# Side-chain substitutions in a nanobody against a DUF3841 protein

Our target is the DUF3841 domain-containing protein from Limosilactobacillus fermentum.

Target sequence: MATPIWAWYWMNFQHRRPDFRMDRDFDDQVCMEIEIDEAQILLSDFENWHFVLNDWYLAKVSNEDDWNRQEAWFDQLPAARQTRVKERSWQQIFDITPAHGDWTRKGDCVQGCFWQLNRNQVRRAWRLRKGKRMVELGVPTLSK

Starting nanobody, numbered sequentially along the chain: EVQLVESGGGLVQAGGSLRLSCVASGITISNSILAWYRQPPGNERDWVATIHLDQTLSADSVKGRFTVSRDNAKNTLYLQMNSLEPEDTATYYCWDFLHAIWGQGTLVTVSS

This is the structural model for those sequences.
């Protein structure tokens, strides 16, 4: 069953190769640099995506006190309204406009979701090794 | 509680057109990432097209021939299929990304 594919779009507001040397979860995996038409990928904020994964209400807040008020308000809603309000709040994950402040990381890490990856879209690939330099792999011939 | 119901499938001649519908209940499709998939006989389910707000994505095999759209007032997703080919024969499913739910499917048969 075909499910969407996920990739990093940028990290720390830049398009750069992630450094996974200290992360054991990626050992012996392959990292690919791909090129994809902007019209064929859905971009979202990585941090805010976790609210969807955890089925959490994503409050739009500017400080800690506002966060507490928004959470208290949400918790008091009837269950059916909670569902509607929560799902509507998740639309915010698609706002990747960088925001600055100690209270937000919006736009810092952006991920992309797409459904089709062709061989000619893979530019470079590396094998990840825990605590070691990545090993670049050969990419199949790109003849059309 | 949450349901997607596809309709509009049938038998059509090669070169013909068909419009599929997917009526949603229990969710509001304007808030959703919605997709069409198809399963050809004896094969895996393949992605066809996705819509989110104003953005649409399509598989290379259907680009230019199939158009995904929706009517938020009717809570309905559409797939307009033009220039149909026998290779388009499949059961077509709609899918809601955030709830990970499928419809029951509607069969499209394209004869040569």
């Amino acid at each position: 069953m075909a499910t969407p594919i996920w990739a990093w779009y940028w990290m720390n507001f830049q398009h750069r190769r992630p450094d996974f040397r200290m992360d054991r979860d990626f050992d012996d995996q392959v990292c690919m640099e791909i090129e994809i038409d902007e019209a064929q990928i859905l971009l979202s904020d990585f941090e805010n995506w976790h609210f969807v994964l955890n089925d959490w209400y994503l409050a739009k807040v500017s400080n800690e006190d506002d966060w507490n008020r928004q959470e208290a308000w949400f918790d008091q809603l009837p269950a059916a309204r909670q569902t509607r309000v929560k799902e509507r709040s998740w639309q915010q994950i698609f706002d990747i406009t960088p925001a600055h402040g100690d209270w937000t990381r919006k736009g810092d890490c952006v991920q992309g979701c797409f459904w089709q990856l062709n061989r000619n879209q893979v530019r470079r690939a590396w094998r990840l090794r825990k605590g070691k330099r990545m090993v670049e792999l050969g990419v199949p011939t790109l003849s059309k | 509680e949450v349901q997607l119901v596809e309709s509009g499938g049938g038998l059509v001649q090669a070169g013909g057109s068909l419009r599929l519908s997917c009526v949603a209940s229990g969710i509001t499709i304007s808030n959703s990432i919605l997709a069409w998939y198809r399963q050809p006989p004896g094969n895996e389910r393949d992605w066809v097209a996705t819509i989110h707000l104003d953005q649409t994505l399509s598989a290379d095999s259907v680009k230019g021939r199939f158009t995904v759209s929706r009517d938020n007032a009717k809570n309905t997703l559409y797939l307009q299929m033009n220039s149909l080919e026998p290779e388009d024969t499949a059961t077509y499913y709609c899918w809601d990304f955030l709830h990970a739910i499928w419809g029951q499917g509607t069969l499209v048969t394209v004869s040569s």

Every structure and binding effect we discuss is computed, and none is measured.

## Leu57 to Ile

We begin by changing the binder's Leu57 to Ile in CDR2, and the design comes out behind the start in the prediction. Leucine rests against the target's Gln40, Leu42 and Trp115. Isoleucine branches closer to the backbone and may fit less well, but we have no reliable pose to check. The start remains our working design.

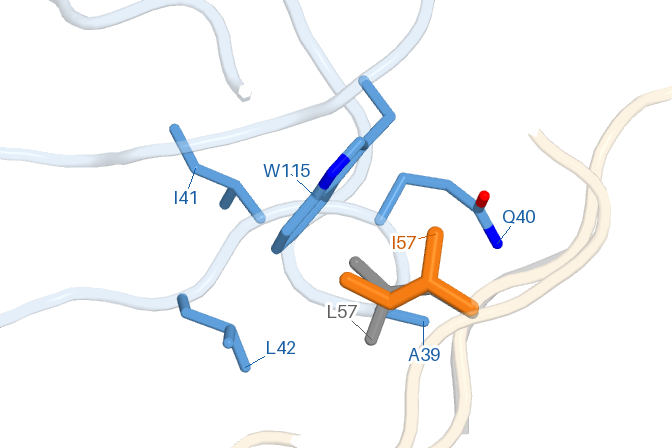
Leu57 to Ile, with the old side chain in gray, the new in orange, and target residues including Gln40, Leu42 and Trp115 in blue. Each close-up shows one of several predicted models, with close polar atoms joined by dashes; some don't hold up in repeat predictions, and the text doesn't count them.

## Thr50 to Ile and Phe97 to Leu

Thr50 to Ile together with Phe97 to Leu also comes out behind. In the working design, Thr50 touches the target's Trp115, while Phe97 in CDR3 meets its Pro4, Trp6 and Trp49. The variant cannot be placed with confidence, and we cannot separate the two substitutions, so neither is kept.

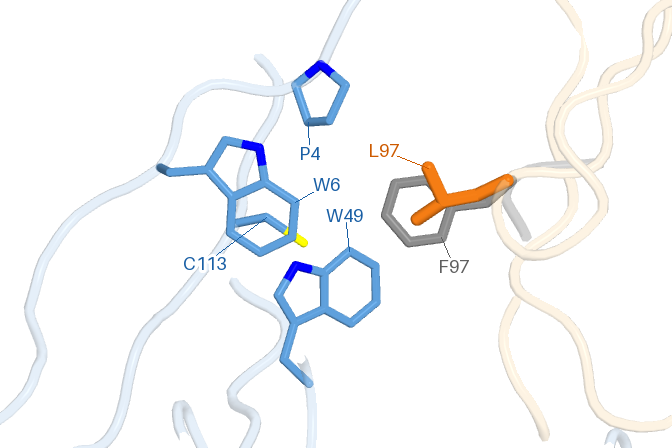
Phe97 to Leu beside the target's Pro4, Trp6, Trp49 and Cys113.

## Ser32 to Asp

With Ser32 to Asp, the prediction comes out about level. Either side chain at this CDR1 position only grazes the target's Gln91, which may be why the added charge matters little. The working design is unchanged.

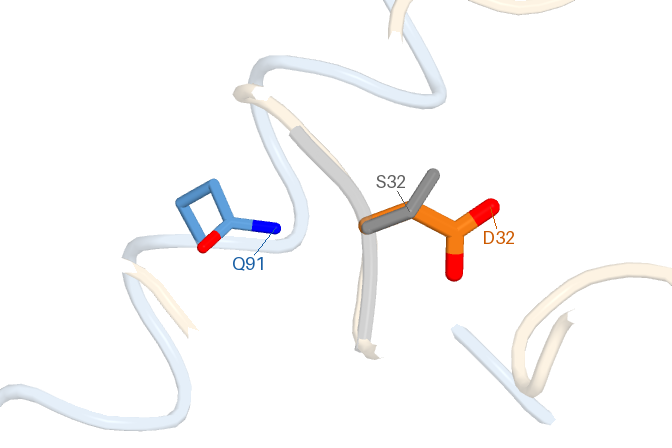
Ser32 to Asp near the target's Gln91.

## His52 to Lys and Phe97 to Leu

Now we pair His52 to Lys with Phe97 to Leu, and the design comes out ahead in the prediction. Lysine keeps histidine's packing against the target's Leu42 and Phe94 but loses its hydrogen bond to Gln91. Leu97 only brushes the patch that phenylalanine covered, while the binder's Leu98 gains contact with the target's Val52 and Trp90. That new nonpolar contact may offset the losses, though neither substitution can take the credit alone. Both enter the working design.

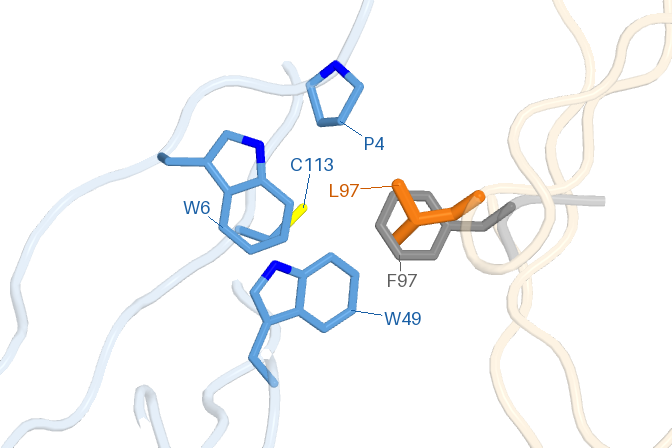
Phe97 to Leu among the target's Pro4, Trp6, Trp49 and Cys113.

## Lys52 to Phe

Changing Lys52 to Phe puts us ahead again. Lysine lay against the target's Leu42 and Phe94; in a shifted pose, the ring meets Trp49, Val52, Ile93 and Phe94. An uncharged aromatic side chain plausibly suits this hydrophobic, helical surface better. The binder also gains hydrogen bonds from Ser30 to the target's Glu87 and from Asn31 to the backbone of its Val52. We carry Phe52 forward.

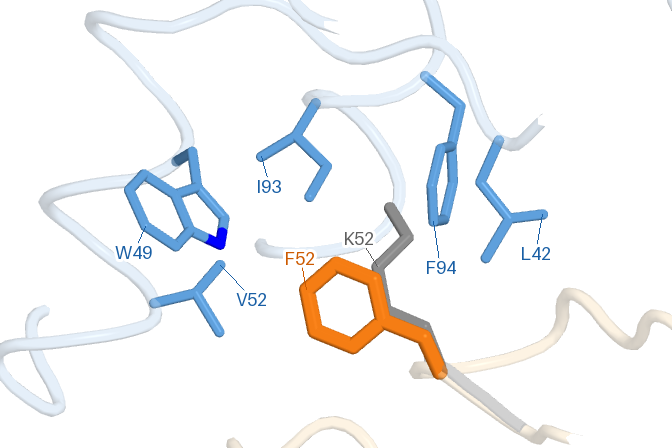
Lys52 to Phe, with the old binder laid onto the new pose, beside the target's Leu42, Trp49, Val52, Ile93 and Phe94.

## Ser32 to Asp, Ser58 to Gly and Leu97 to Phe

The design combining Ser32 to Asp, Ser58 to Gly and Leu97 to Phe comes out ahead in the prediction. Position 32 has no lasting target contact before or after. Ser58 had none either, but Gly58 makes a backbone hydrogen bond to the target's Gln40, perhaps helped by glycine's flexibility. The restored Phe97 reaches the target's Trp6 as well as Pro4, which leucine already touched. We cannot apportion the gain, and all three join the working design.

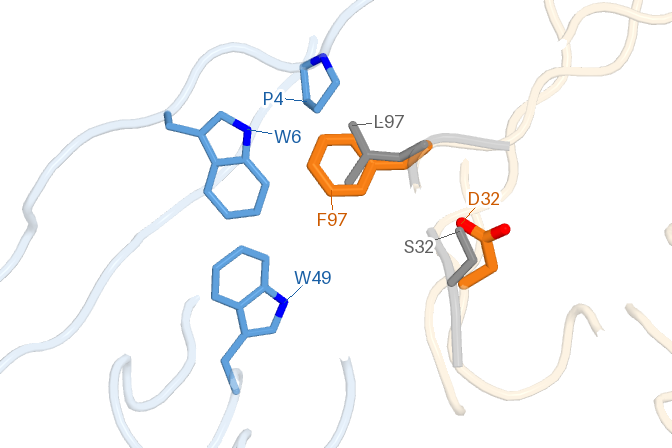
Leu97 to Phe and Ser32 to Asp, with the target's Pro4, Trp6 and Trp49.

## Asn31 to Trp

Asn31 to Trp lands far behind the working design. Tryptophan still lies against the target's Val52 and Trp90, but asparagine's hydrogen bond to the Val52 backbone is gone, and the binder's Phe52 and Leu53 both lose touch with that valine. The bulky ring may be disturbing its neighbours, and we keep Asn31.

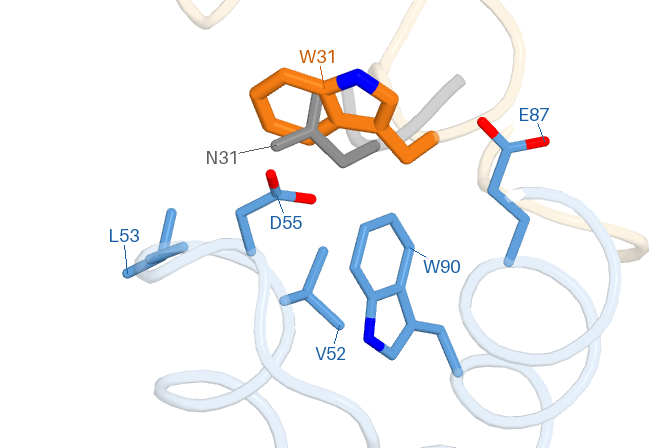
Asn31 to Trp near the target's Val52, Glu87 and Trp90.

## Gln55 to Phe and Leu57 to Val

When we combine Gln55 to Phe with Leu57 to Val, the prediction falls far behind. Gln55 was touching the target's Phe94, and Leu57 spanned its Gln40, Ile41, Leu42 and Trp115. Valine may be too short for that span, but no trustworthy pose emerges to tell us. We retain neither substitution.

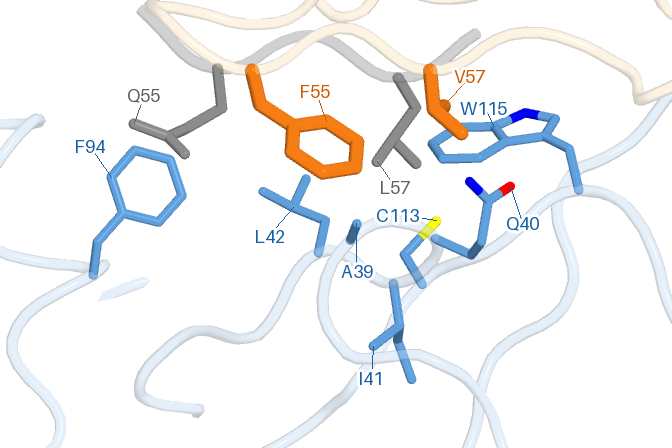
Leu57 to Val and Gln55 to Phe, with the target's Gln40, Leu42, Phe94 and Trp115.

## Phe52 to Met, Gln55 to Arg and Ala59 to Leu

Together, Phe52 to Met, Gln55 to Arg and Ala59 to Leu come out far behind. The pose moves, and methionine holds the target's Leu42 and Phe94 while giving up Trp49, Val52 and Ile93. Arg55 trades Phe94 for hydrogen bonds to the target backbone at Glu38 and Ile41, and Leu59 settles against its Gln116. These additions apparently fail to repay the losses, so the working design stands.

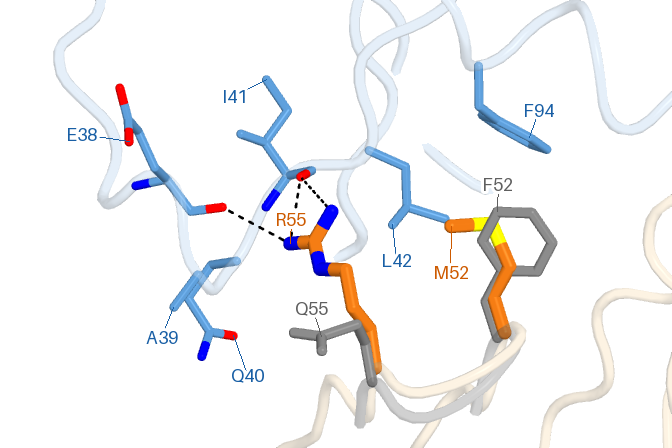
Phe52 to Met and Gln55 to Arg, with the old binder laid onto the new pose, near the target's Glu38, Ile41, Leu42 and Phe94.

## Ile33 to Leu, Thr50 to Ile and Asp54 to Leu

Next come Ile33 to Leu, Thr50 to Ile and Asp54 to Leu, which finish far behind in the prediction. Positions 33 and 50 still meet the target's Trp115, though Leu33 loses its Trp6. Leu54 stays against the target's Gln91 and adds a backbone hydrogen bond. Such modest changes do not readily explain so large a drop. All three are set aside.

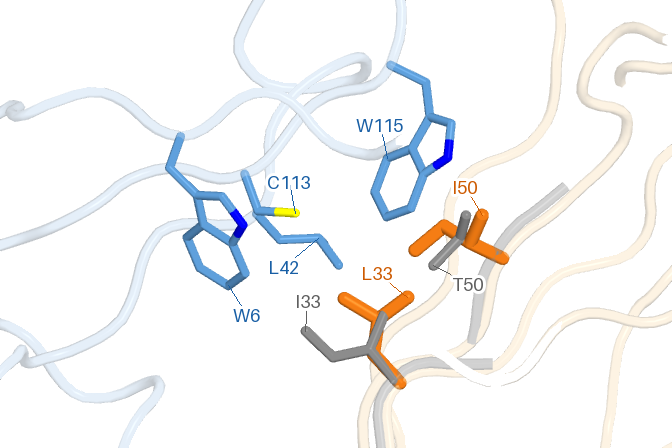
Ile33 to Leu and Thr50 to Ile beside the target's Trp6, Leu42, Cys113 and Trp115.

## Leu53 to Arg

The single substitution Leu53 to Arg leaves the design far behind. Leucine nestles against the target's Val52, Trp90, Ile93 and Phe94, whereas arginine, in an altered pose, just hydrogen-bonds to Gln91. The likely lesson is that a charged side chain cannot replace this hydrophobic packing. Leu53 stays.

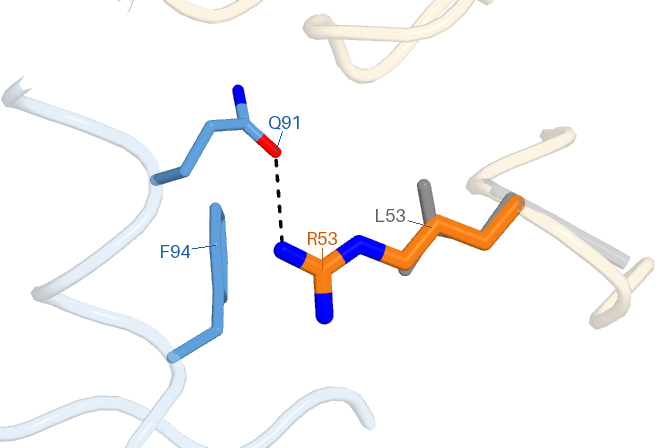
Leu53 to Arg, with the old binder laid onto the new pose, near the target's Gln91 and Phe94.

## Phe52 to Leu and Gln55 to Leu

With Phe52 to Leu and Gln55 to Leu, we come out far behind in the prediction. Both original residues touch the target's Phe94, and the ring also covers the hydrophobic surface around it. Leucine may cover too little, but without a dependable pose that remains a guess. Neither substitution goes forward.

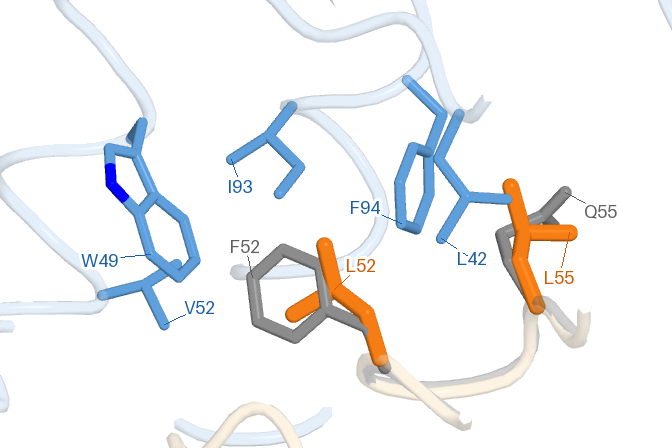
Phe52 to Leu and Gln55 to Leu, with the target's Leu42, Trp49, Val52, Ile93 and Phe94.

## Leu57 to Met

Leu57 to Met comes out behind the working design. Methionine reaches the same target residues, Gln40, Ile41, Leu42 and Trp115, so its own contacts offer no explanation. Elsewhere, the binder's Tyr37 loses its hydrogen bond to Trp115 while Thr50 gains one, suggesting a subtle rearrangement. We keep leucine.

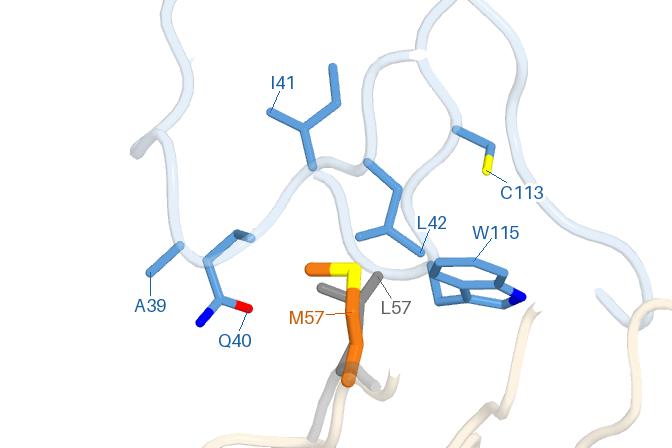
Leu57 to Met beside the target's Gln40, Ile41, Leu42 and Trp115.

## Phe97 to Val

For Phe97 to Val, the prediction puts the design behind. Valine retains the target's Pro4 but no longer reaches Trp6. A large ring probably bridges the proline and tryptophan better than a smaller aliphatic group, and Phe97 remains in place.

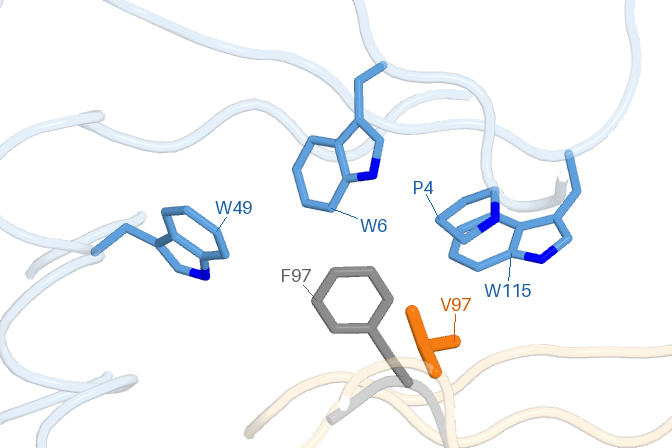
Phe97 to Val near the target's Pro4, Trp6, Trp49 and Trp115.

## Asn31 to Thr, Thr50 to Ser and Leu57 to Ile

Taken together, Asn31 to Thr, Thr50 to Ser and Leu57 to Ile come out behind. Thr31 preserves the packing but loses the hydrogen bond to the target's Val52 backbone. Ser50 gains a hydrogen bond to the target's Trp115 as the binder's Tyr37 loses one, and Ile57 keeps leucine's partners. Isoleucine alone fell behind earlier, so it may contribute here. The working design is unchanged.

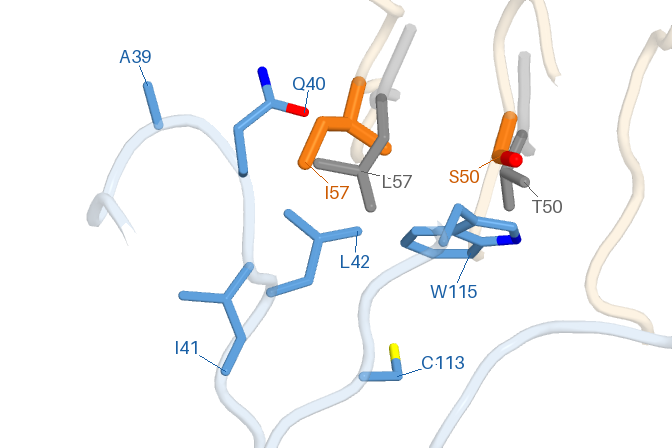
Leu57 to Ile and Thr50 to Ser, with the target's Gln40, Ile41, Leu42 and Trp115.

## Leu53 to Phe and Leu57 to Thr

Pairing Leu53 to Phe with Leu57 to Thr sends the design far behind in the prediction. The leucines occupied separate target patches, one around Val52 and Trp90, the other around Leu42 and Trp115. Extra bulk at the first or polarity at the second could be responsible, but the variant's placement is too uncertain to say. Both leucines stay.

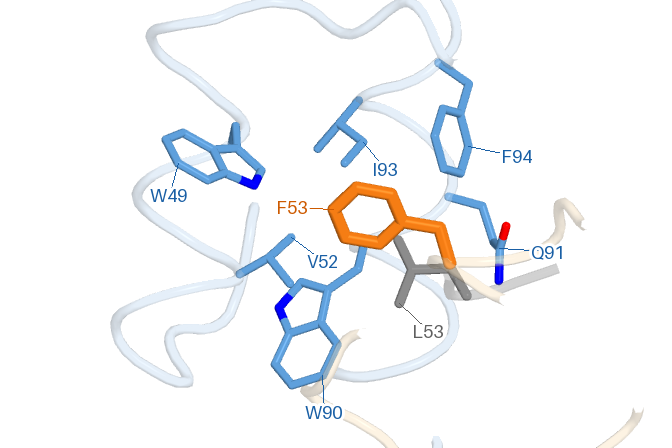
Leu53 to Phe, with the variant laid onto the earlier design's pose, near the target's Val52, Trp90, Ile93 and Phe94.

## Gln55 to Leu

On its own, Gln55 to Leu comes out behind. Leucine keeps glutamine's contact with the target's Phe94 and adds Leu42. Meanwhile, the binder's Leu53 slips off the target's Val52, and Phe97 exchanges Pro4 for Trp49. The local gain may cost a better fit elsewhere, and we keep Gln55.

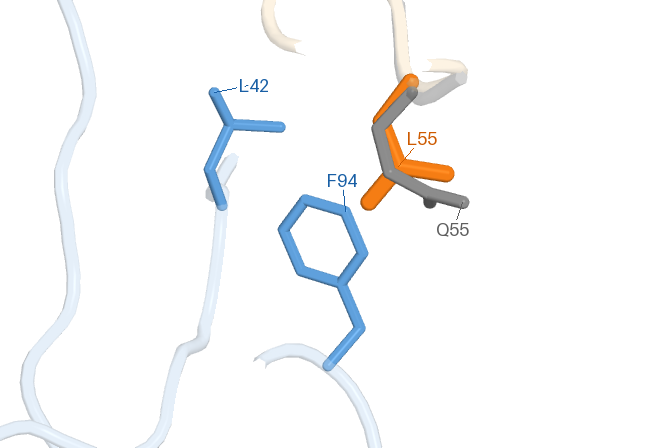
Gln55 to Leu beside the target's Leu42 and Phe94.

## What this target wants from a binder

Our best design carries Ser32 to Asp, His52 to Phe and Ser58 to Gly, with Phe97 back as it began. It comes out far ahead of the start in the prediction, with moderate confidence in its modelled interface.

Final sequence: EVQLVESGGGLVQAGGSLRLSCVASGITISNDILAWYRQPPGNERDWVATIFLDQTLGADSVKGRFTVSRDNAKNTLYLQMNSLEPEDTATYYCWDFLHAIWGQGTLVTVSS

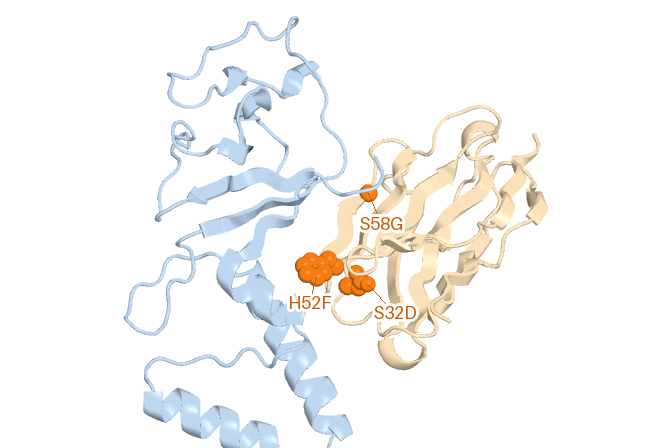
The final complex, with the target in pale blue, the binder in pale orange and side chains that differ from the start as orange spheres.

The predictions favor a hydrophobic core in the binder's CDR2: phenylalanine at 52 and leucine at 53 against the target's Val52, Ile93 and Phe94, and leucine at 57 against its Leu42 and Trp115. In CDR3, they favor an aromatic ring at 97, facing the target's Pro4 and Trp6. The binder's Ile33, Tyr37, Trp47 and Thr50 also gather around the target's Trp115.

Around that core, the favored design uses small hydrogen-bonding residues: Ser30, Asn31 and Gly58 pair with the target's Glu87, Val52 backbone and Gln40, respectively. Gly58 is never tested alone, and Asp32 shows no benefit by itself.

The predictions argue against arginine at 53, a bulky ring at 31 and a small side chain at 97. They also suggest that being hydrophobic is not enough, since leucine at 55 and even close relatives of leucine at 57 come out behind.